# Shaping a nanobody against polyhydroxyalkanoic acid synthase

Our target is polyhydroxyalkanoic acid synthase from an unclassified Xanthomonadales bacterium, possibly just one domain of it. The site combines hydrophobic side chains and lysines on helices with neighbouring strand and loop residues.

Target sequence: MATWTVSRSSNRPGGFWHDRRVRSQTGTTMSQISIIRKHDKSMKAAKSAVNKVAAAIAKKFSVEHQWEDNILHFSRSGVDGHIALSQGQVEVHVKLGFLLMFIREPVATEIERVLDKEFG

Starting nanobody: QVQLVESGGGLVQAGGSLRLSCAASGRTFDDLNFGWFRQAPGKERDIVAAILARSGKTYYADSVKGRFTISRDNAKNTVYLQMNSLKPEDTAVYYCNAAGVDGGGGDLIFSWGQGTQVTVSS

Numbering runs sequentially along each chain, without an antibody scheme. All structures and binding effects here are computed, and none is measured. Each step alters the best design so far, called the template.

## Step 1

Problem: Would F34R/G100N make a stronger or a weaker binder?

Solution: Weaker, by prediction. The binder's Phe34 in CDR1 grazes target Leu99, and its Gly100 in CDR3 grazes target Leu100 and Ile103. Larger, polar replacements may suit these greasy neighbours poorly, but the variant cannot be placed reliably. The template stays.

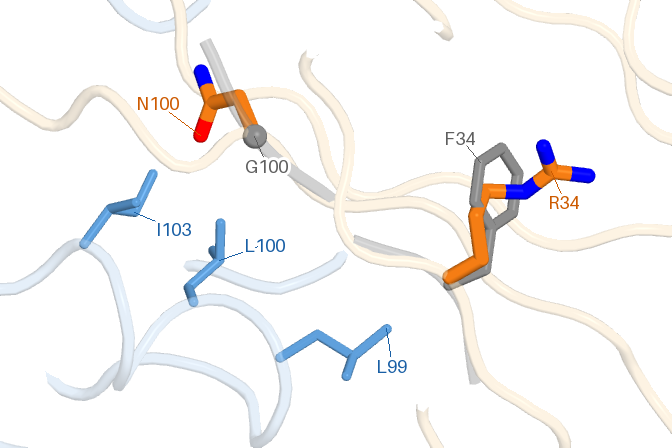
F34R/G100N overlaid on the template pose, with old side chains gray, new ones orange, and target Leu99, Leu100 and Ile103 blue. These views use one predicted model apiece and draw its polar contacts as dashes; a bond that most other predictions lack is treated as absent in the text.

## Step 2

Problem: Where does F34H/D107Y/F110L stand relative to the template?

Solution: About level in predicted binding, so we keep the template. In a shifted pose, binder His34 makes no lasting contact, and Leu110 loses the phenylalanine's packing against target Ser77, Gly78, Gly97 and Leu100. Binder Tyr107 gains packing against target Lys59 and Lys60, while binder Leu108 trades its backbone hydrogen bond from target Arg76 to Lys60. Gains and losses may cancel.

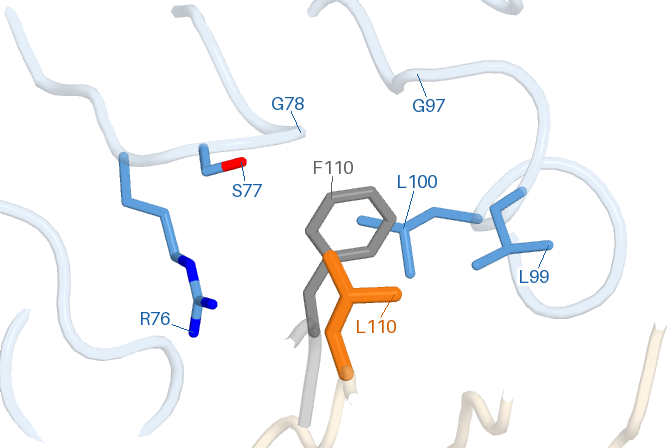
F110L beside target Arg76, Ser77, Gly78 and Leu100.

## Step 3

Problem: A50V/L108Y: good idea or bad idea for binding?

Solution: Bad idea; predicted binding drops. In the template, Ala50 brushes target Phe98 and Leu99, while binder Leu108 rests against target Phe61 and Leu100. Extra bulk may crowd either spot, though no dependable pose shows this.

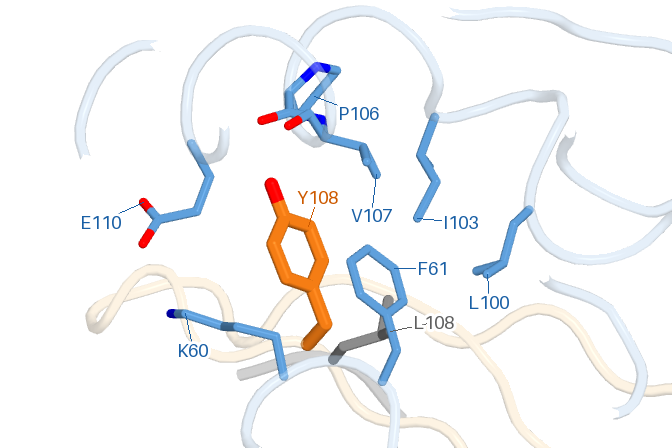
L108Y near target Lys60, Phe61, Leu100 and Ile103.

## Step 4

Problem: Is N33Y/L108W a neutral change?

Solution: No, it is predicted to be detrimental. The binder's Asn33 lightly touches target Leu99 and Phe102. Large rings replace both it and the well-packed binder Leu108, and the variant finds no convincing placement. Either ring could be too big.

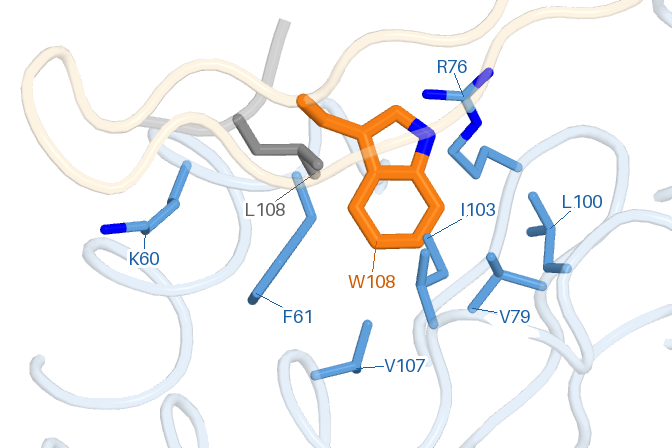
L108W near target Phe61, Arg76, Val79 and Leu100.

## Step 5

Problem: Suppose we introduce L108G/F110L. What happens to binding?

Solution: It is expected to weaken. Glycine removes the side chain that meets target Phe61 and Leu100, and the pose becomes uncertain. Since F110L appears without net harm in step 2, suspicion falls on L108G, although neither is tested alone.

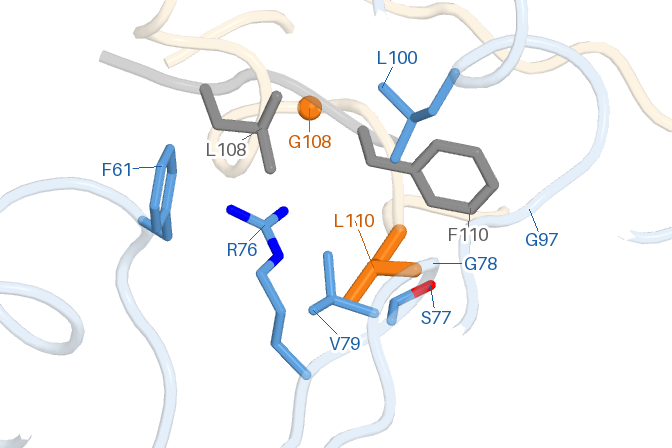
L108G/F110L overlaid on the template pose, near target Phe61, Ser77 and Leu100.

## Step 6

Problem: Should we expect L52I/K57R to boost binding?

Solution: Yes, a boost is predicted, and this becomes the template. In the binder's CDR2, Ile52 lies against target Phe102 just as leucine does, and neither lysine nor arginine at binder position 57 holds a steady contact. These contacts do not explain the gain.

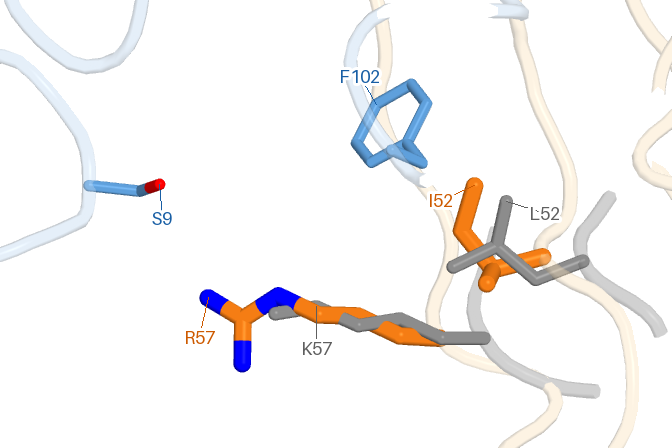
L52I/K57R with target Ser9 and Phe102.

## Step 7

Problem: Would A99F/G106S/L108W be a stronger or a weaker candidate?

Solution: Much weaker, the prediction says. The binder's small Ala99 fits against target Leu99 and Leu100, and its Gly106 skims target Lys60. Enlarging both along with binder Leu108 may overfill the CDR3 interface, but no trustworthy pose emerges.

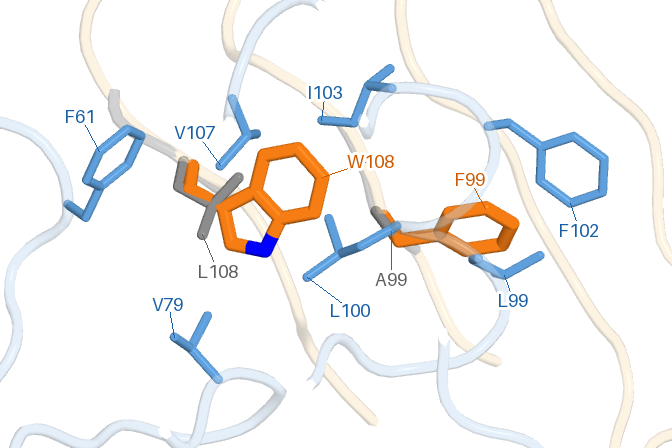
A99F/L108W overlaid on the template pose, near target Phe61, Leu99 and Leu100.

## Step 8

Problem: Where does N33V/I52L/L108W stand against the template?

Solution: Behind it in predicted binding. The template's Asn33 now hydrogen-bonds to the backbone of target Leu99, which a valine side chain cannot do. The variant also reverses the isoleucine substitution beside target Phe102 and again puts tryptophan at binder position 108. With the pose unresolved, the cause stays open.

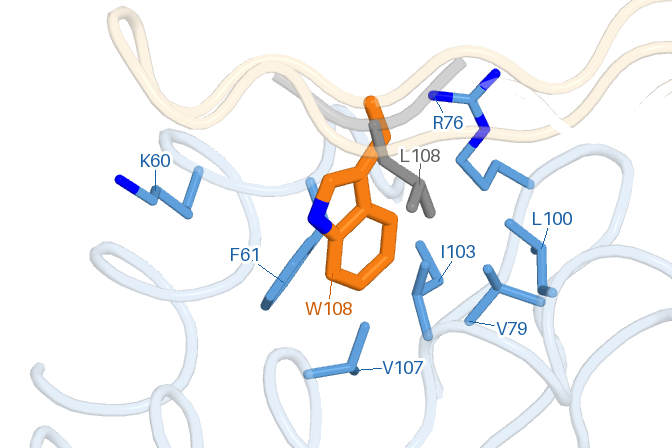
L108W overlaid on the template pose, near target Phe61, Arg76 and Leu100.

## Step 9

Problem: Y59L/D107L/F110D: good idea or bad idea?

Solution: Good idea; predicted affinity rises sharply, and all three enter the template. Binder Leu59 meets target Phe102, whereas the outgoing tyrosine lies against target Trp4. Binder Leu107 packs against target Lys60, which the aspartate only grazes, and binder Leu108 adds packing against target Arg76.

Binder Asp110 exchanges the ring's broad packing for hydrogen bonds to target Ser77 and the Gly78 backbone. A short hydrogen-bond acceptor plausibly suits this polar loop, though no single substitution can claim the gain.

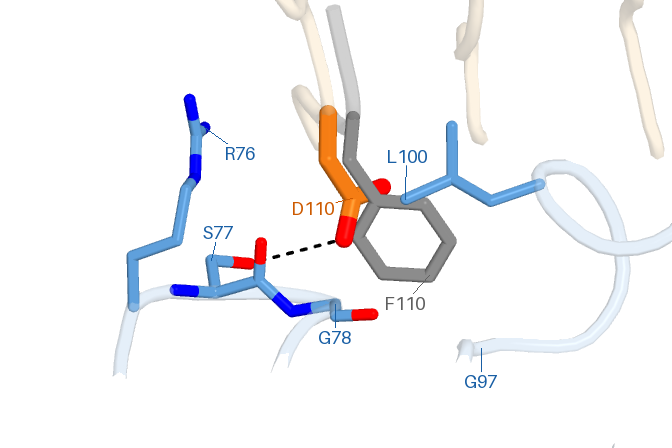
F110D beside target Arg76, Ser77 and Gly78.

## Step 10

Problem: Is N97Q/I109L neutral as far as binding goes?

Solution: No, it is predicted to be highly detrimental. Binder Gln97 keeps the asparagine's packing against target Leu99. Binder Leu109 still brushes target Arg76 but loses a faint touch on Leu100. The pose shifts, yet these small CDR3 contact changes hardly explain so large a loss.

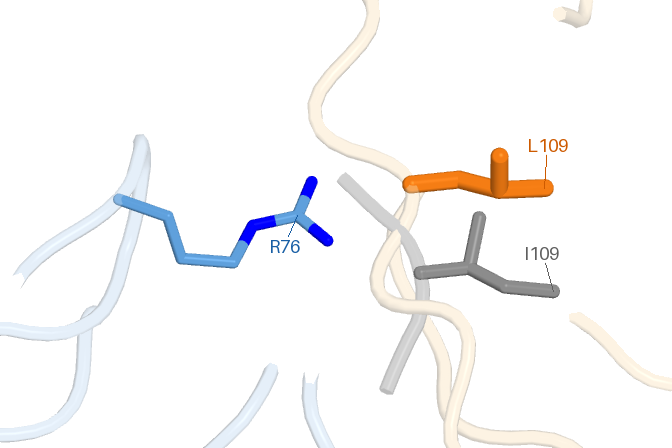
I109L beside target Arg76.

## Step 11

Problem: Suppose the binder carries G35L/G106F. What happens?

Solution: Binding is expected to weaken greatly. The binder's Gly35 in CDR1 just reaches target Leu99, and its Gly106 just reaches target Lys60. Glycine allows close approach and unusual backbone turns, which bulky replacements may prevent. No reliable pose is available to check this.

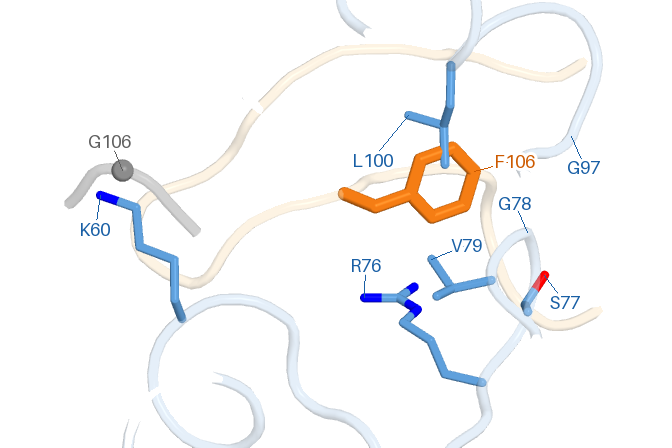
G106F overlaid on the template pose, with target Lys60, Arg76 and Ser77.

## Step 12

Problem: Should we expect a boost from I109R/D110Q?

Solution: No, expect a steep decline. Binder Arg109 loses the isoleucine's light contacts, and Gln110 leaves target Ser77 and Gly78 to hydrogen-bond with the target's Leu99 backbone and lean on Leu100. As the pose shifts, binder Phe37 and Leu108 lose packing against target Phe98 and Arg76, respectively. Losing the loop hydrogen bonds may hurt, as may making the binder more positive near target Arg76.

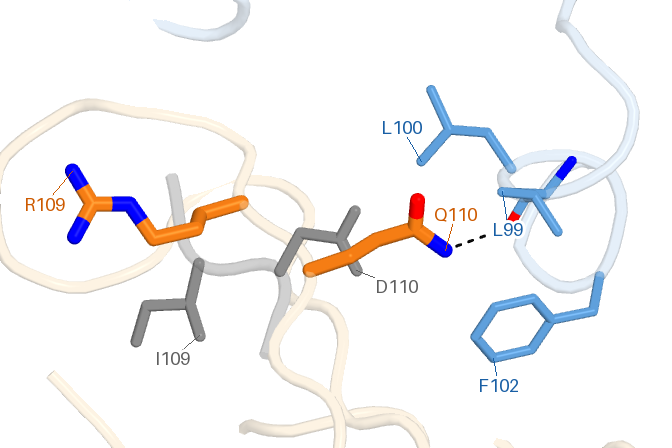
I109R/D110Q with the template overlaid on the new pose, near target Leu99, Leu100 and Phe102.

## Step 13

Problem: Would N33T/G106T/L108G bind more strongly or more weakly?

Solution: Far more weakly, by prediction, and without a credible pose. L108G strips away the side chain lying against target Phe61, Arg76 and Leu100. Binder Thr33 may miss the asparagine's hydrogen bond to target Leu99, and binder Thr106 may restrict the loop beside target Lys60.

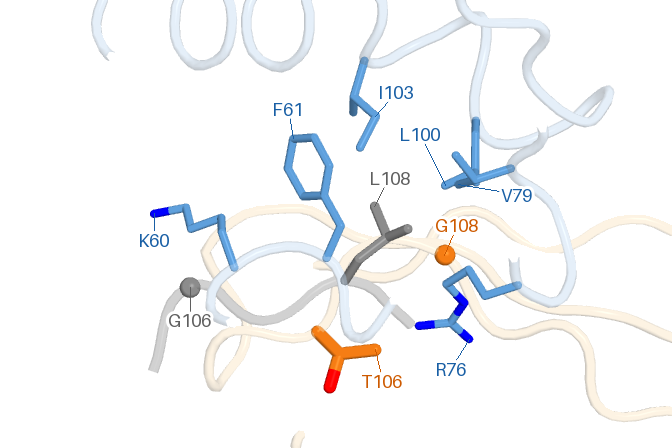
G106T/L108G overlaid on the template pose, near target Lys60, Phe61, Arg76 and Leu100.

## Step 14

Problem: Where does I52L/V101F stand relative to the template?

Solution: Ahead in predicted binding, so both carry forward. Binder Leu52 retains contact with target Phe102. Where binder Val101 meets only target Ile103, the phenylalanine also reaches Lys60, Phe61, Pro106 and Val107 on the target's helices.

The pose shifts: the binder's Gly106 backbone and Trp112 gain hydrogen bonds to target Lys60 and Ser77, respectively, while its Leu108 loses packing against target Arg76. The ring's wider coverage is a plausible cause of the gain, though it is not isolated.

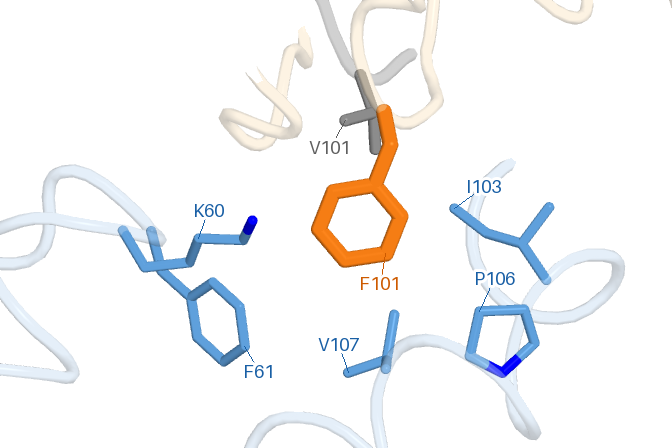
V101F among target Lys60, Phe61, Ile103, Pro106 and Val107.

## Step 15

Problem: A99I/G100I/L107W: good idea or bad idea?

Solution: Bad idea; predicted binding falls steeply. The template's Ala99 and Gly100 sit close to target Leu100, where branched isoleucines may lack room. Tryptophan also replaces the leucine resting on target Lys60. The variant has no settled placement, so crowding remains an inference.

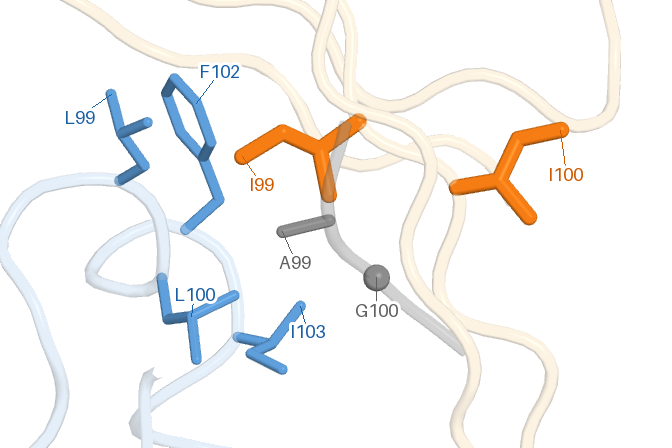
A99I/G100I near target Leu99, Leu100, Phe102 and Ile103.

## Step 16

Problem: Is L59F/N97S a neutral change?

Solution: No, modelled binding suffers. Binder Phe59 still meets target Phe102, but binder Ser97 only grazes target Leu99, against which asparagine packs. The pose shifts and brings binder Phe37 onto that leucine. Serine may be too short, or the new ring may fit less well.

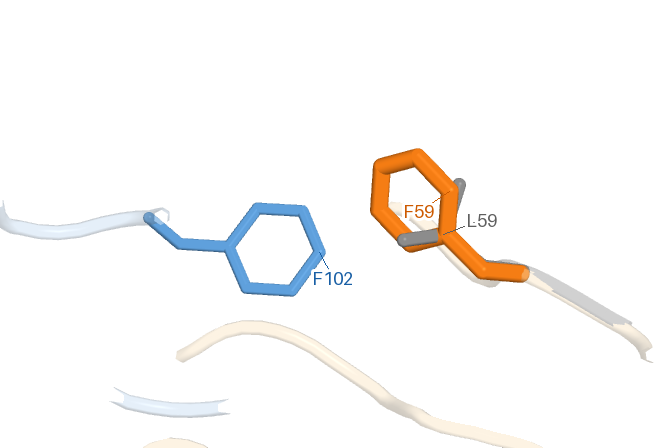
L59F beside target Phe102, with the template overlaid on the new pose.

## Step 17

Problem: Suppose we make F101Y/L108V. What happens to binding?

Solution: It is predicted to weaken greatly. Binder Val108 keeps the leucine's packing partners and backbone hydrogen bonds. In the shifted pose, binder Tyr101 holds target Ile103 and Pro106 but loses Lys60, Phe61 and Val107. Its hydroxyl may be costly to bury, although the shorter valine could also contribute.

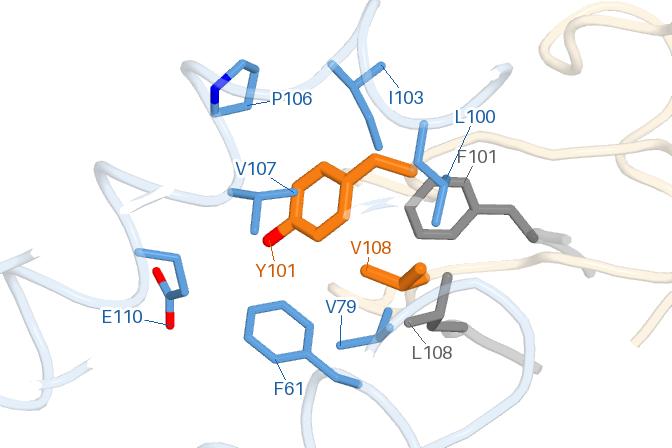
F101Y/L108V near target Phe61, Leu100, Ile103 and Pro106.

## What this target wants

The best design comes from step 14 and is predicted to bind far better than the start, with a confidently modelled interface. It carries K57R/Y59L/V101F/D107L/F110D, with position 52 back at leucine.

Final nanobody: QVQLVESGGGLVQAGGSLRLSCAASGRTFDDLNFGWFRQAPGKERDIVAAILARSGRTLYADSVKGRFTISRDNAKNTVYLQMNSLKPEDTAVYYCNAAGFDGGGGLLIDSWGQGTQVTVSS

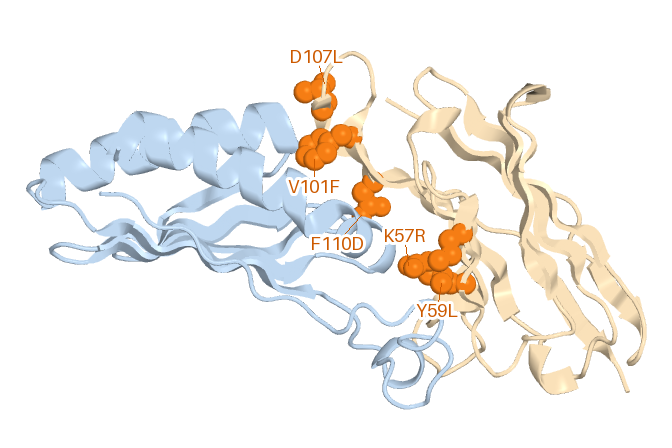
The final complex, with the target pale blue, the binder pale orange and side chains that differ from the start as orange spheres.

The predictions favor hydrophobic cover for the target's helices. Binder Phe37 and Ile47 meet target Phe98, and binder Leu52 and Leu59 meet target Phe102. In CDR3, they favor phenylalanine at 101 spanning target Phe61 and Ile103, leucine at 107 along target Lys60, and leucine at 108 against target Phe61 and Leu100.

Around this core they favor short polar side chains: binder Asp110 at the target's Ser77 and Gly78, and binder Asn33 and Asn97 beside target Leu99. The CDR3 backbone adds hydrogen bonds to target Lys60 and Arg76.

They disfavor bulk at binder positions 35, 99, 100 and 106, larger or smaller replacements for Leu108 and Asn97, tyrosine at 101, and arginine at 109 paired with glutamine at 110. Because every step combines substitutions, each of these preferences is an inference from the pattern as a whole.